# Editing a nanobody against an FHA domain-containing protein

The target was an FHA domain-containing protein from Pirellulaceae.

Target sequence: MKIKLLCQNALASPREITIDRFPIELGRGVAVGVRIDDRWLSRRHCELTMCGESVVVRDLGSSHGTYVNGQRLTAGVALDEGDELQIGLSHFIVEYQDERAKLHDSAGFDAAVV

Starting nanobody, numbered sequentially along the chain: QVQLVESGGGLVQPGGSLRLSCAASGFTISRYFMGWFRQDPGKEREFVAALEPSPGGAAYADSVKGRFTISRDNAKNTLYLQMNNPKPEDTAVYYCARIKIVDNIRNPDSVDYWGQGTQVTVSS

A model of the two together, with the target as the first chain:
């Protein structure tokens, strides 16, 4: 399972963050797995966990909150394709990466979805 | 556009069985927490069952545990509720749901998309 966070900051070129290991923390601190240089982030701001084929985001008691599609989290929320994740001043669009698409390039048979 | 369309409701006798279907479109059902809720007239919707994203497990309301089974067919993008040994108190409109707030799956406020509902009537 791999997701991308596509940065929507108007003051910078579009940036992407690739996440392929879970659980992982996001924040501005040095101890988190995804470090984002944003002074409105807490050092440990939010956590991404994987549940099956889905990624769940939870706020870790951040000072300014974690928002999905404009709504402040009070509990874990499933991140969907195209959702907007806002932490601090940073806005990201969530994009899921389908690892099975890479098998099409090498194998020639599609796996059946059950 | 996300749509959930339930079918399979109707009249069933106690001790019989009925299978509800929910055809999903606009998203891949295997990636989402999905659920069934039900509603009596004039009451809040109540939790029946939920299924985690693939290959996750299921959760059930105590009142249906051991009798109902939630499942999905990813190839058909369809969620099911198998209702075995239904009782008159299972009579309700049953709703397919896509769950967004996953730490609160039993609360209808966790749902971001609802189906239109299908009536199940268990004769007394």

Every structure and outcome here was computed by a model, and none was tested in the lab.

## S30R and K100V

We began with the binder's S30, which hydrogen-bonded to target E53, and K100 in CDR3, which lay against target V77, hydrogen-bonded to the A78 backbone and formed salt bridges with D80 and D83.

This mutant was predicted to bind far worse than the start, and the model could not place it reliably. Valine cannot pair with aspartates, a likely cost, though S30R may have contributed.

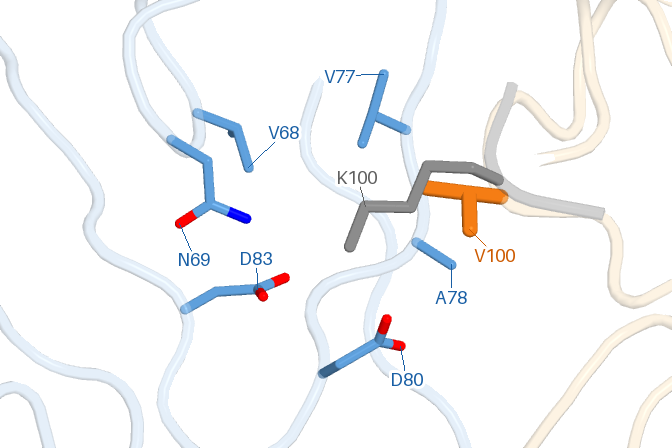
K100V near target V77, A78, D80 and D83, with the old side chain gray, the new one orange and target residues blue. Here and below, any dashes link polar atoms that lie close in one sampled model; the discussion ignores those that don't recur across predictions.

## S54R and P55Y

In CDR2, S54 rested against target E53 and shared a backbone hydrogen bond with it, while P55 only grazed target G52.

Predicted affinity decreased sharply. R54 found a salt bridge with target D105 and Y55 made only glancing contacts, while the pose shifted and binder S30 lost its bond to E53. The larger side chains may not have fitted the original arrangement.

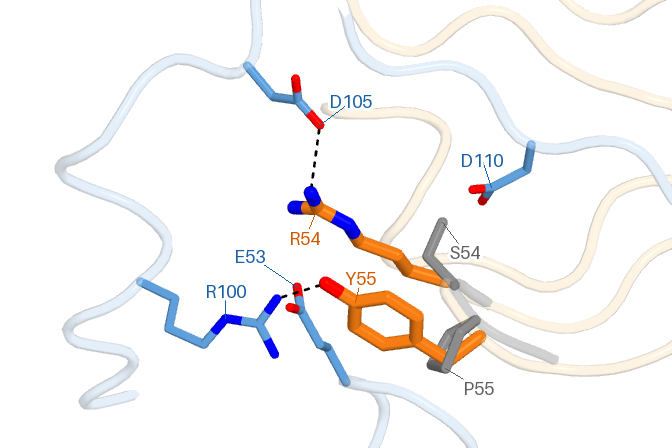
S54R and P55Y with target E53, D105 and D110.

## S54G and D103E

Here binder S54 changed along with D103 in CDR3, which formed a salt bridge with target R58 and hydrogen-bonded to the backbone of G76.

By the model, this mutant was much less likely to bind. E103 kept both interactions, but G54 had no lasting contact, the pose moved, and binder S30 let go of target E53. Glycine may have loosened CDR2, or the longer acid may have displaced the binder.

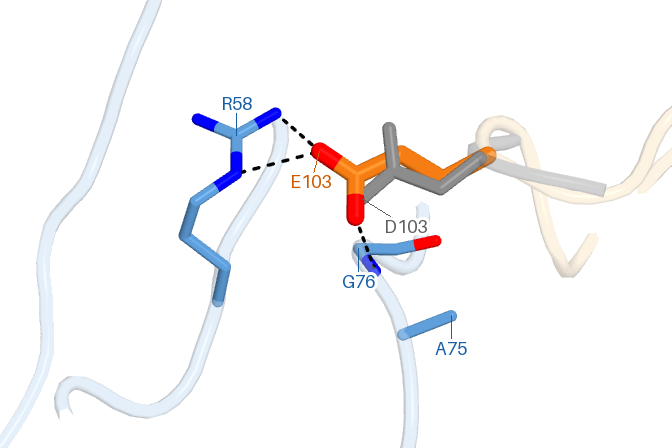
D103E beside target R58, A75 and G76.

## R98N and I101L

Both positions lay in CDR3, where R98 formed a salt bridge with target D80 and I101 brushed target A75, G76 and V77.

The pair was predicted to diminish binding severely, and no dependable pose emerged. Losing the positive charge beside D80 seemed the likelier cause, although leucine was never tested alone.

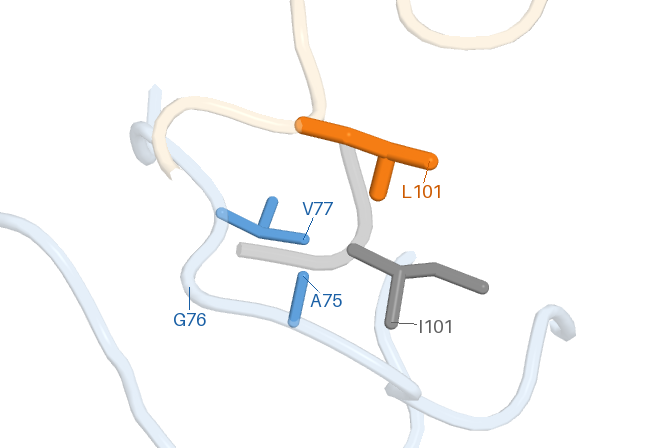
I101L next to target A75, G76 and V77.

## Y32W and P53I

The binder's Y32, in CDR1, leaned on target D80, and its P53, in CDR2, sat against target C51 and S54.

Predicted affinity fell steeply. W32 reached target A78 as well as D80, and I53 met C51 and G52, but the pose shifted and binder S54 lost its backbone bond to target E53. Extra bulk at either site may have pushed the loops out of register.

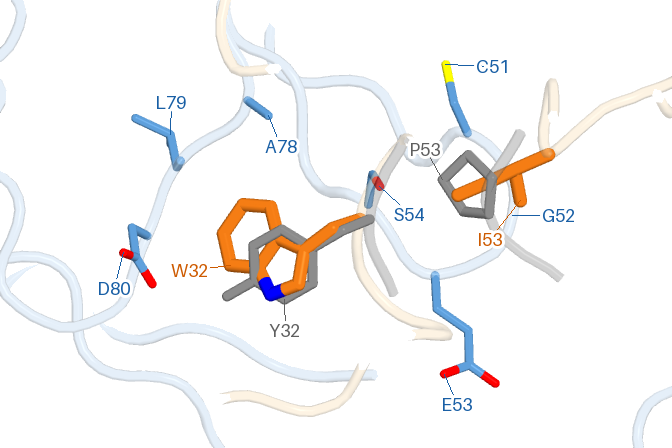
Y32W and P53I with target C51, G52, E53, S54, A78 and D80.

## E52D and K100F

E52 in CDR2 was only just in reach of target C51, whereas binder K100 held the salt bridges to target D80 and D83.

The mutant was predicted to bind much worse, and its position on the target was uncertain. Like valine, phenylalanine removed the charge at 100, suggesting that hydrophobic bulk could not replace lysine. The share due to E52D remained unknown.

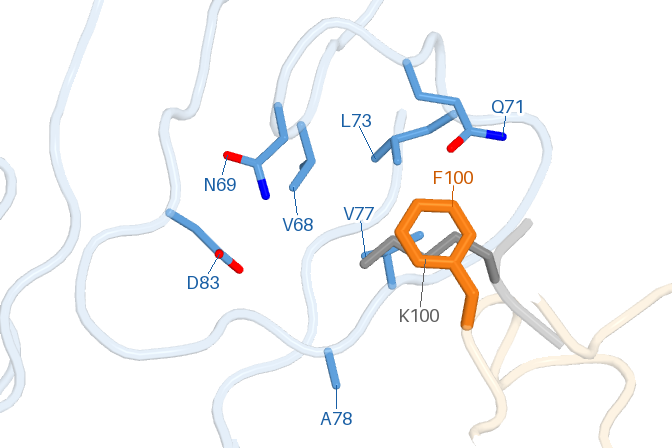
K100F among target V68, N69, V77, A78 and D83.

## E52R and G57P

Binder E52, at the edge of target C51, was now edited together with G57, a CDR2 residue with no persistent target contact.

Predicted affinity increased, and this mutant became the current lead, carrying both edits forward. R52 still only skimmed C51 and P57 stayed clear. Binder K100 settled against target A78 as V102 left it, and binder S30 and S54 lost their hydrogen bonds to target E53. These contacts did not explain the gain. Proline may have stiffened the loop, or arginine may have suited the acidic surface.

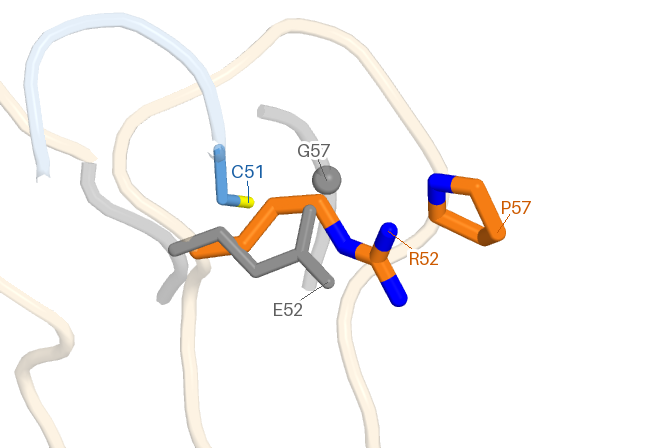
E52R and G57P with target C51.

## F33M and D103K

In the current lead, F33 of CDR1 rested on target C51, and binder D103 paired with target R58.

The model made this mutant far less likely to bind and gave it no trustworthy pose. Lysine would bring a positive charge toward R58, probably turning attraction into repulsion. Losing the ring at 33 could also have mattered.

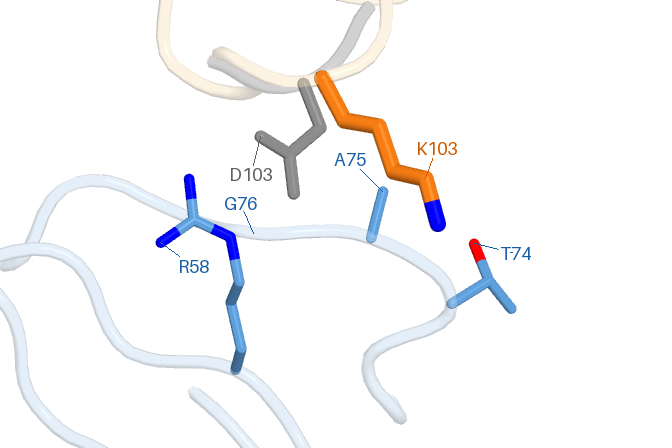
D103K near target R58, T74, A75 and G76.

## S30H and I101H

Both binder residues made only light contact, S30 with target E53 and I101 with target A75, G76 and V77.

The two histidines were predicted to diminish binding greatly. H30 gained a hydrogen bond to E53 and H101 remained peripheral, but binder K100 lost its salt bridge to target D80, and binder D103 no longer nestled against G76. A disturbed CDR3 may have outweighed the new bond.

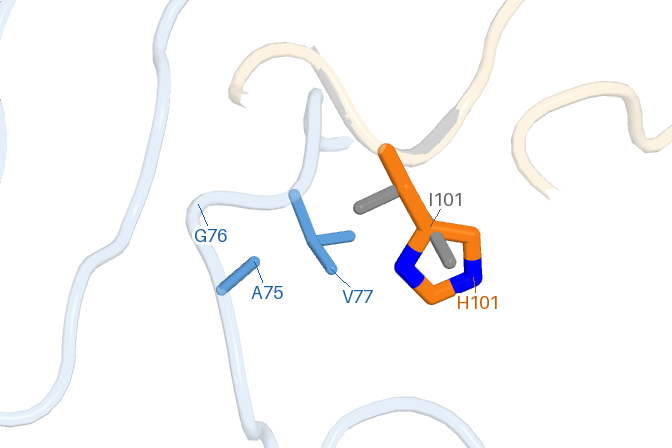
I101H alongside target A75, G76 and V77.

## S54W and V102I

Binder S54 now lay against target C51. V102, in CDR3, touched target V56 and shared a backbone hydrogen bond with G76.

This mutant was predicted to bind far worse than the current lead. W54 made a backbone bond to target E53 and reached D110, and I102 kept valine's contacts. Yet the pose shifted and binder D103 lost its close fit against G76. Either larger side chain might have forced the move.

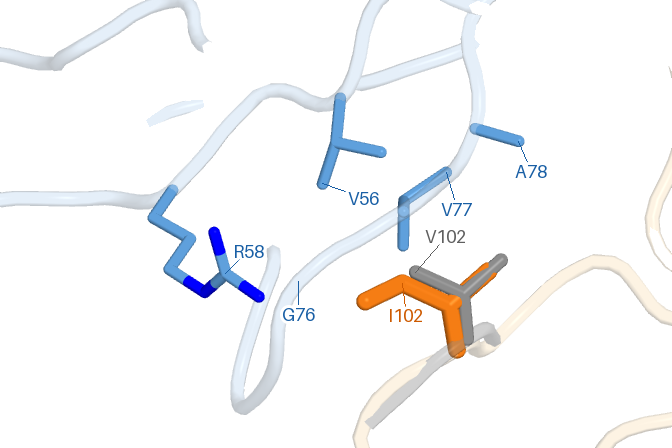
V102I with target V56, R58, G76 and A78.

## P53F and S54A

These CDR2 neighbors both touched target C51, and P53 also met the target's S54.

There was a large decrease in predicted affinity. In a shifted pose, F53 lay on target G52, A54 hardly reached it, and both had left C51. Binder S30 and R31 regained hydrogen bonds, evidently not enough to compensate. As with isoleucine, replacing the compact proline may have reshaped the loop.

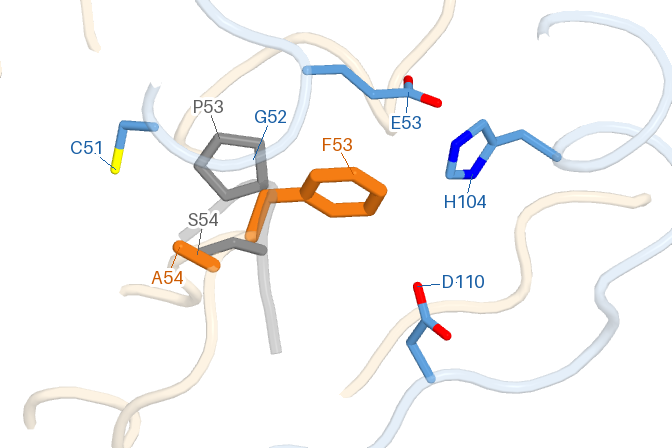
P53F and S54A near target C51, G52 and E53.

## Y32S and D109S

Binder Y32 both leaned on target D80 and hydrogen-bonded to it. D109, in CDR3, had no stable contact with the target.

Together the edits were predicted to boost binding, and both joined the current lead. S32 kept the hydrogen bond and S109 stayed off the target. Binder S30 bonded to target E53 again, R31 regained a backbone bond to target S54, and F33 reached V56, while CDR3 gave up some packing at A78 and G76. The smaller residue may have let CDR1 seat more closely, but removing a negative charge at 109 could also have helped.

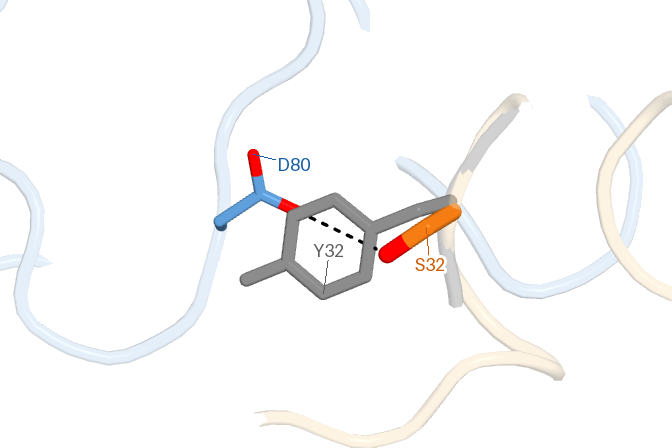
Y32S beside target D80.

## R31S and A58F

R31 in CDR1 lay against target E53 and Y96, with a backbone hydrogen bond to target S54. A58 in CDR2 made no regular contact.

The mutant was predicted to bind worse than the current lead. S31 retained only the E53 contact, F58 found no partner, and binder S54 lost its backbone bond to E53, which the lead had recovered. Serine was probably too short to span the surface that arginine covered.

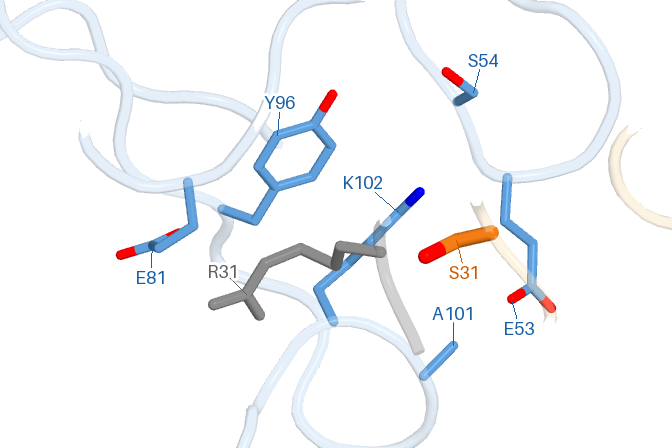
R31S with target E53, S54 and Y96.

## L51V and S54T

In CDR2, L51 had no sustained target contact, while S54 rested on target E53 and bonded to its backbone.

Predicted affinity was essentially unchanged, so the current lead stayed. V51 remained off the target, and T54 lay against target C51 in place of E53. Threonine's small size and hydroxyl may explain why it was tolerated.

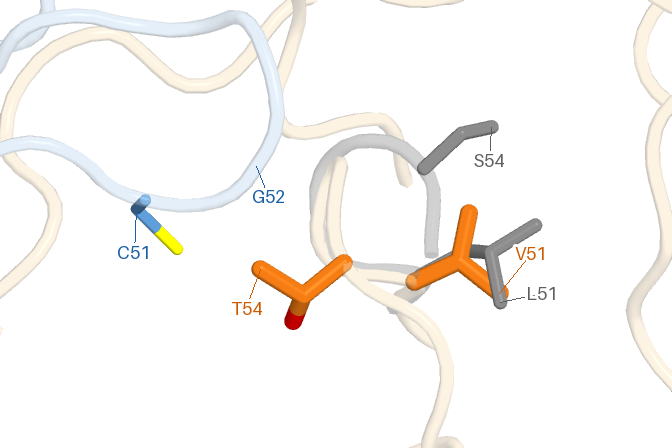
L51V and S54T near target C51 and G52.

## R52Y and P53R

The binder's R52 just brushed target C51, and its P53 fitted against target C51 and S54.

By the model, binding became much less likely. Y52 made no lasting contact, R53 kept only C51, and binder S54 lost its backbone bond to target E53. This again suggested a need for proline at 53, although the charge at 52 had gone too.

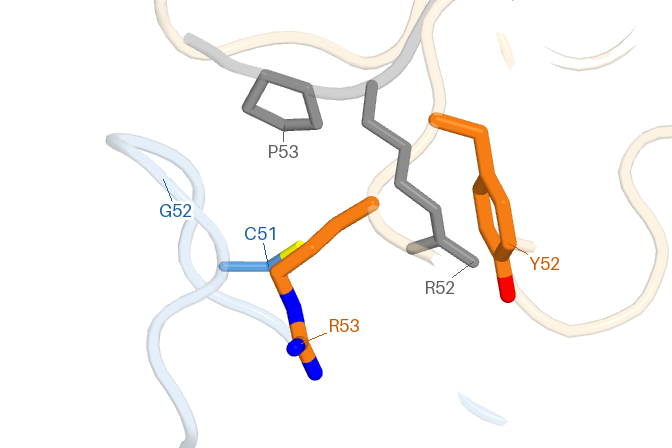
R52Y and P53R with target C51 and G52.

## S32R and D103H

Binder S32 hydrogen-bonded to target D80. Binder D103 paired with target R58, touched A75 and bonded to the G76 backbone.

Predicted affinity dropped heavily, and the model could not settle on a pose. Histidine removed the negative partner for R58, and arginine at 32 may have crowded a site where serine sufficed.

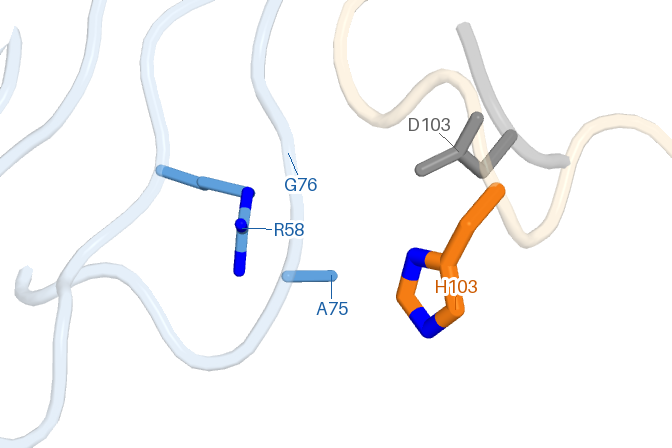
D103H by target R58, A75 and G76.

## R98P and V102R

In CDR3, R98 formed a salt bridge with target D80, and V102 sat among target V56, G76 and A78, bonded to the G76 backbone.

This mutant was predicted to bind far worse, with no reliable placement. Proline removed the salt bridge and could have distorted the loop's base, while arginine would put a long, charged chain on a small nonpolar patch near target R58. Either might have been enough.

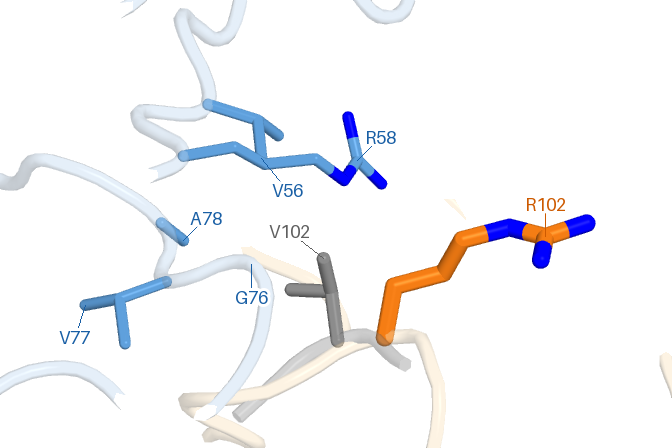
V102R with target V56, R58, G76 and A78.

## The overall best design

The best design carried Y32S, E52R, G57P and D109S. It was predicted to bind far better than the start, with a confidently modelled interface.

Final sequence: QVQLVESGGGLVQPGGSLRLSCAASGFTISRSFMGWFRQDPGKEREFVAALRPSPGPAAYADSVKGRFTISRDNAKNTLYLQMNNPKPEDTAVYYCARIKIVDNIRNPSSVDYWGQGTQVTVSS

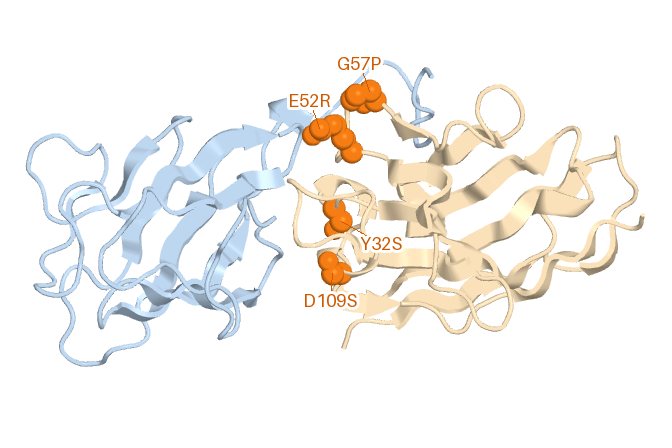
The whole final complex, with the target pale blue, the binder pale orange and the side chains that differ from the start as orange spheres.

## What the predictions favor for this target

Because edits came in pairs, single-position preferences remained inferences. In CDR3, the predictions favored positive R98 and K100 facing target D80, with the lysine also reaching D83, and negative D103 facing target R58. Between them, a compact, nonpolar V102 suited target V56 and A78, while the loop's backbone bonded to G76 and A78.

In CDR1, they favored small hydrogen-bonding residues at 30 and 32 for target E53 and D80, a long R31 reaching target Y96, and aromatic F33 over target C51 and V56. In CDR2, they favored proline at 53 against target C51, and serine or threonine at 54. Binder R52, P57 and S109 accompanied predicted gains with little or no direct contact.

The changes to avoid were removing or reversing the charges at binder 98, 100 and 103, replacing P53, and adding bulk at 32, 54 or 102. New contacts did not improve predicted binding in the mutants whose pose had shifted.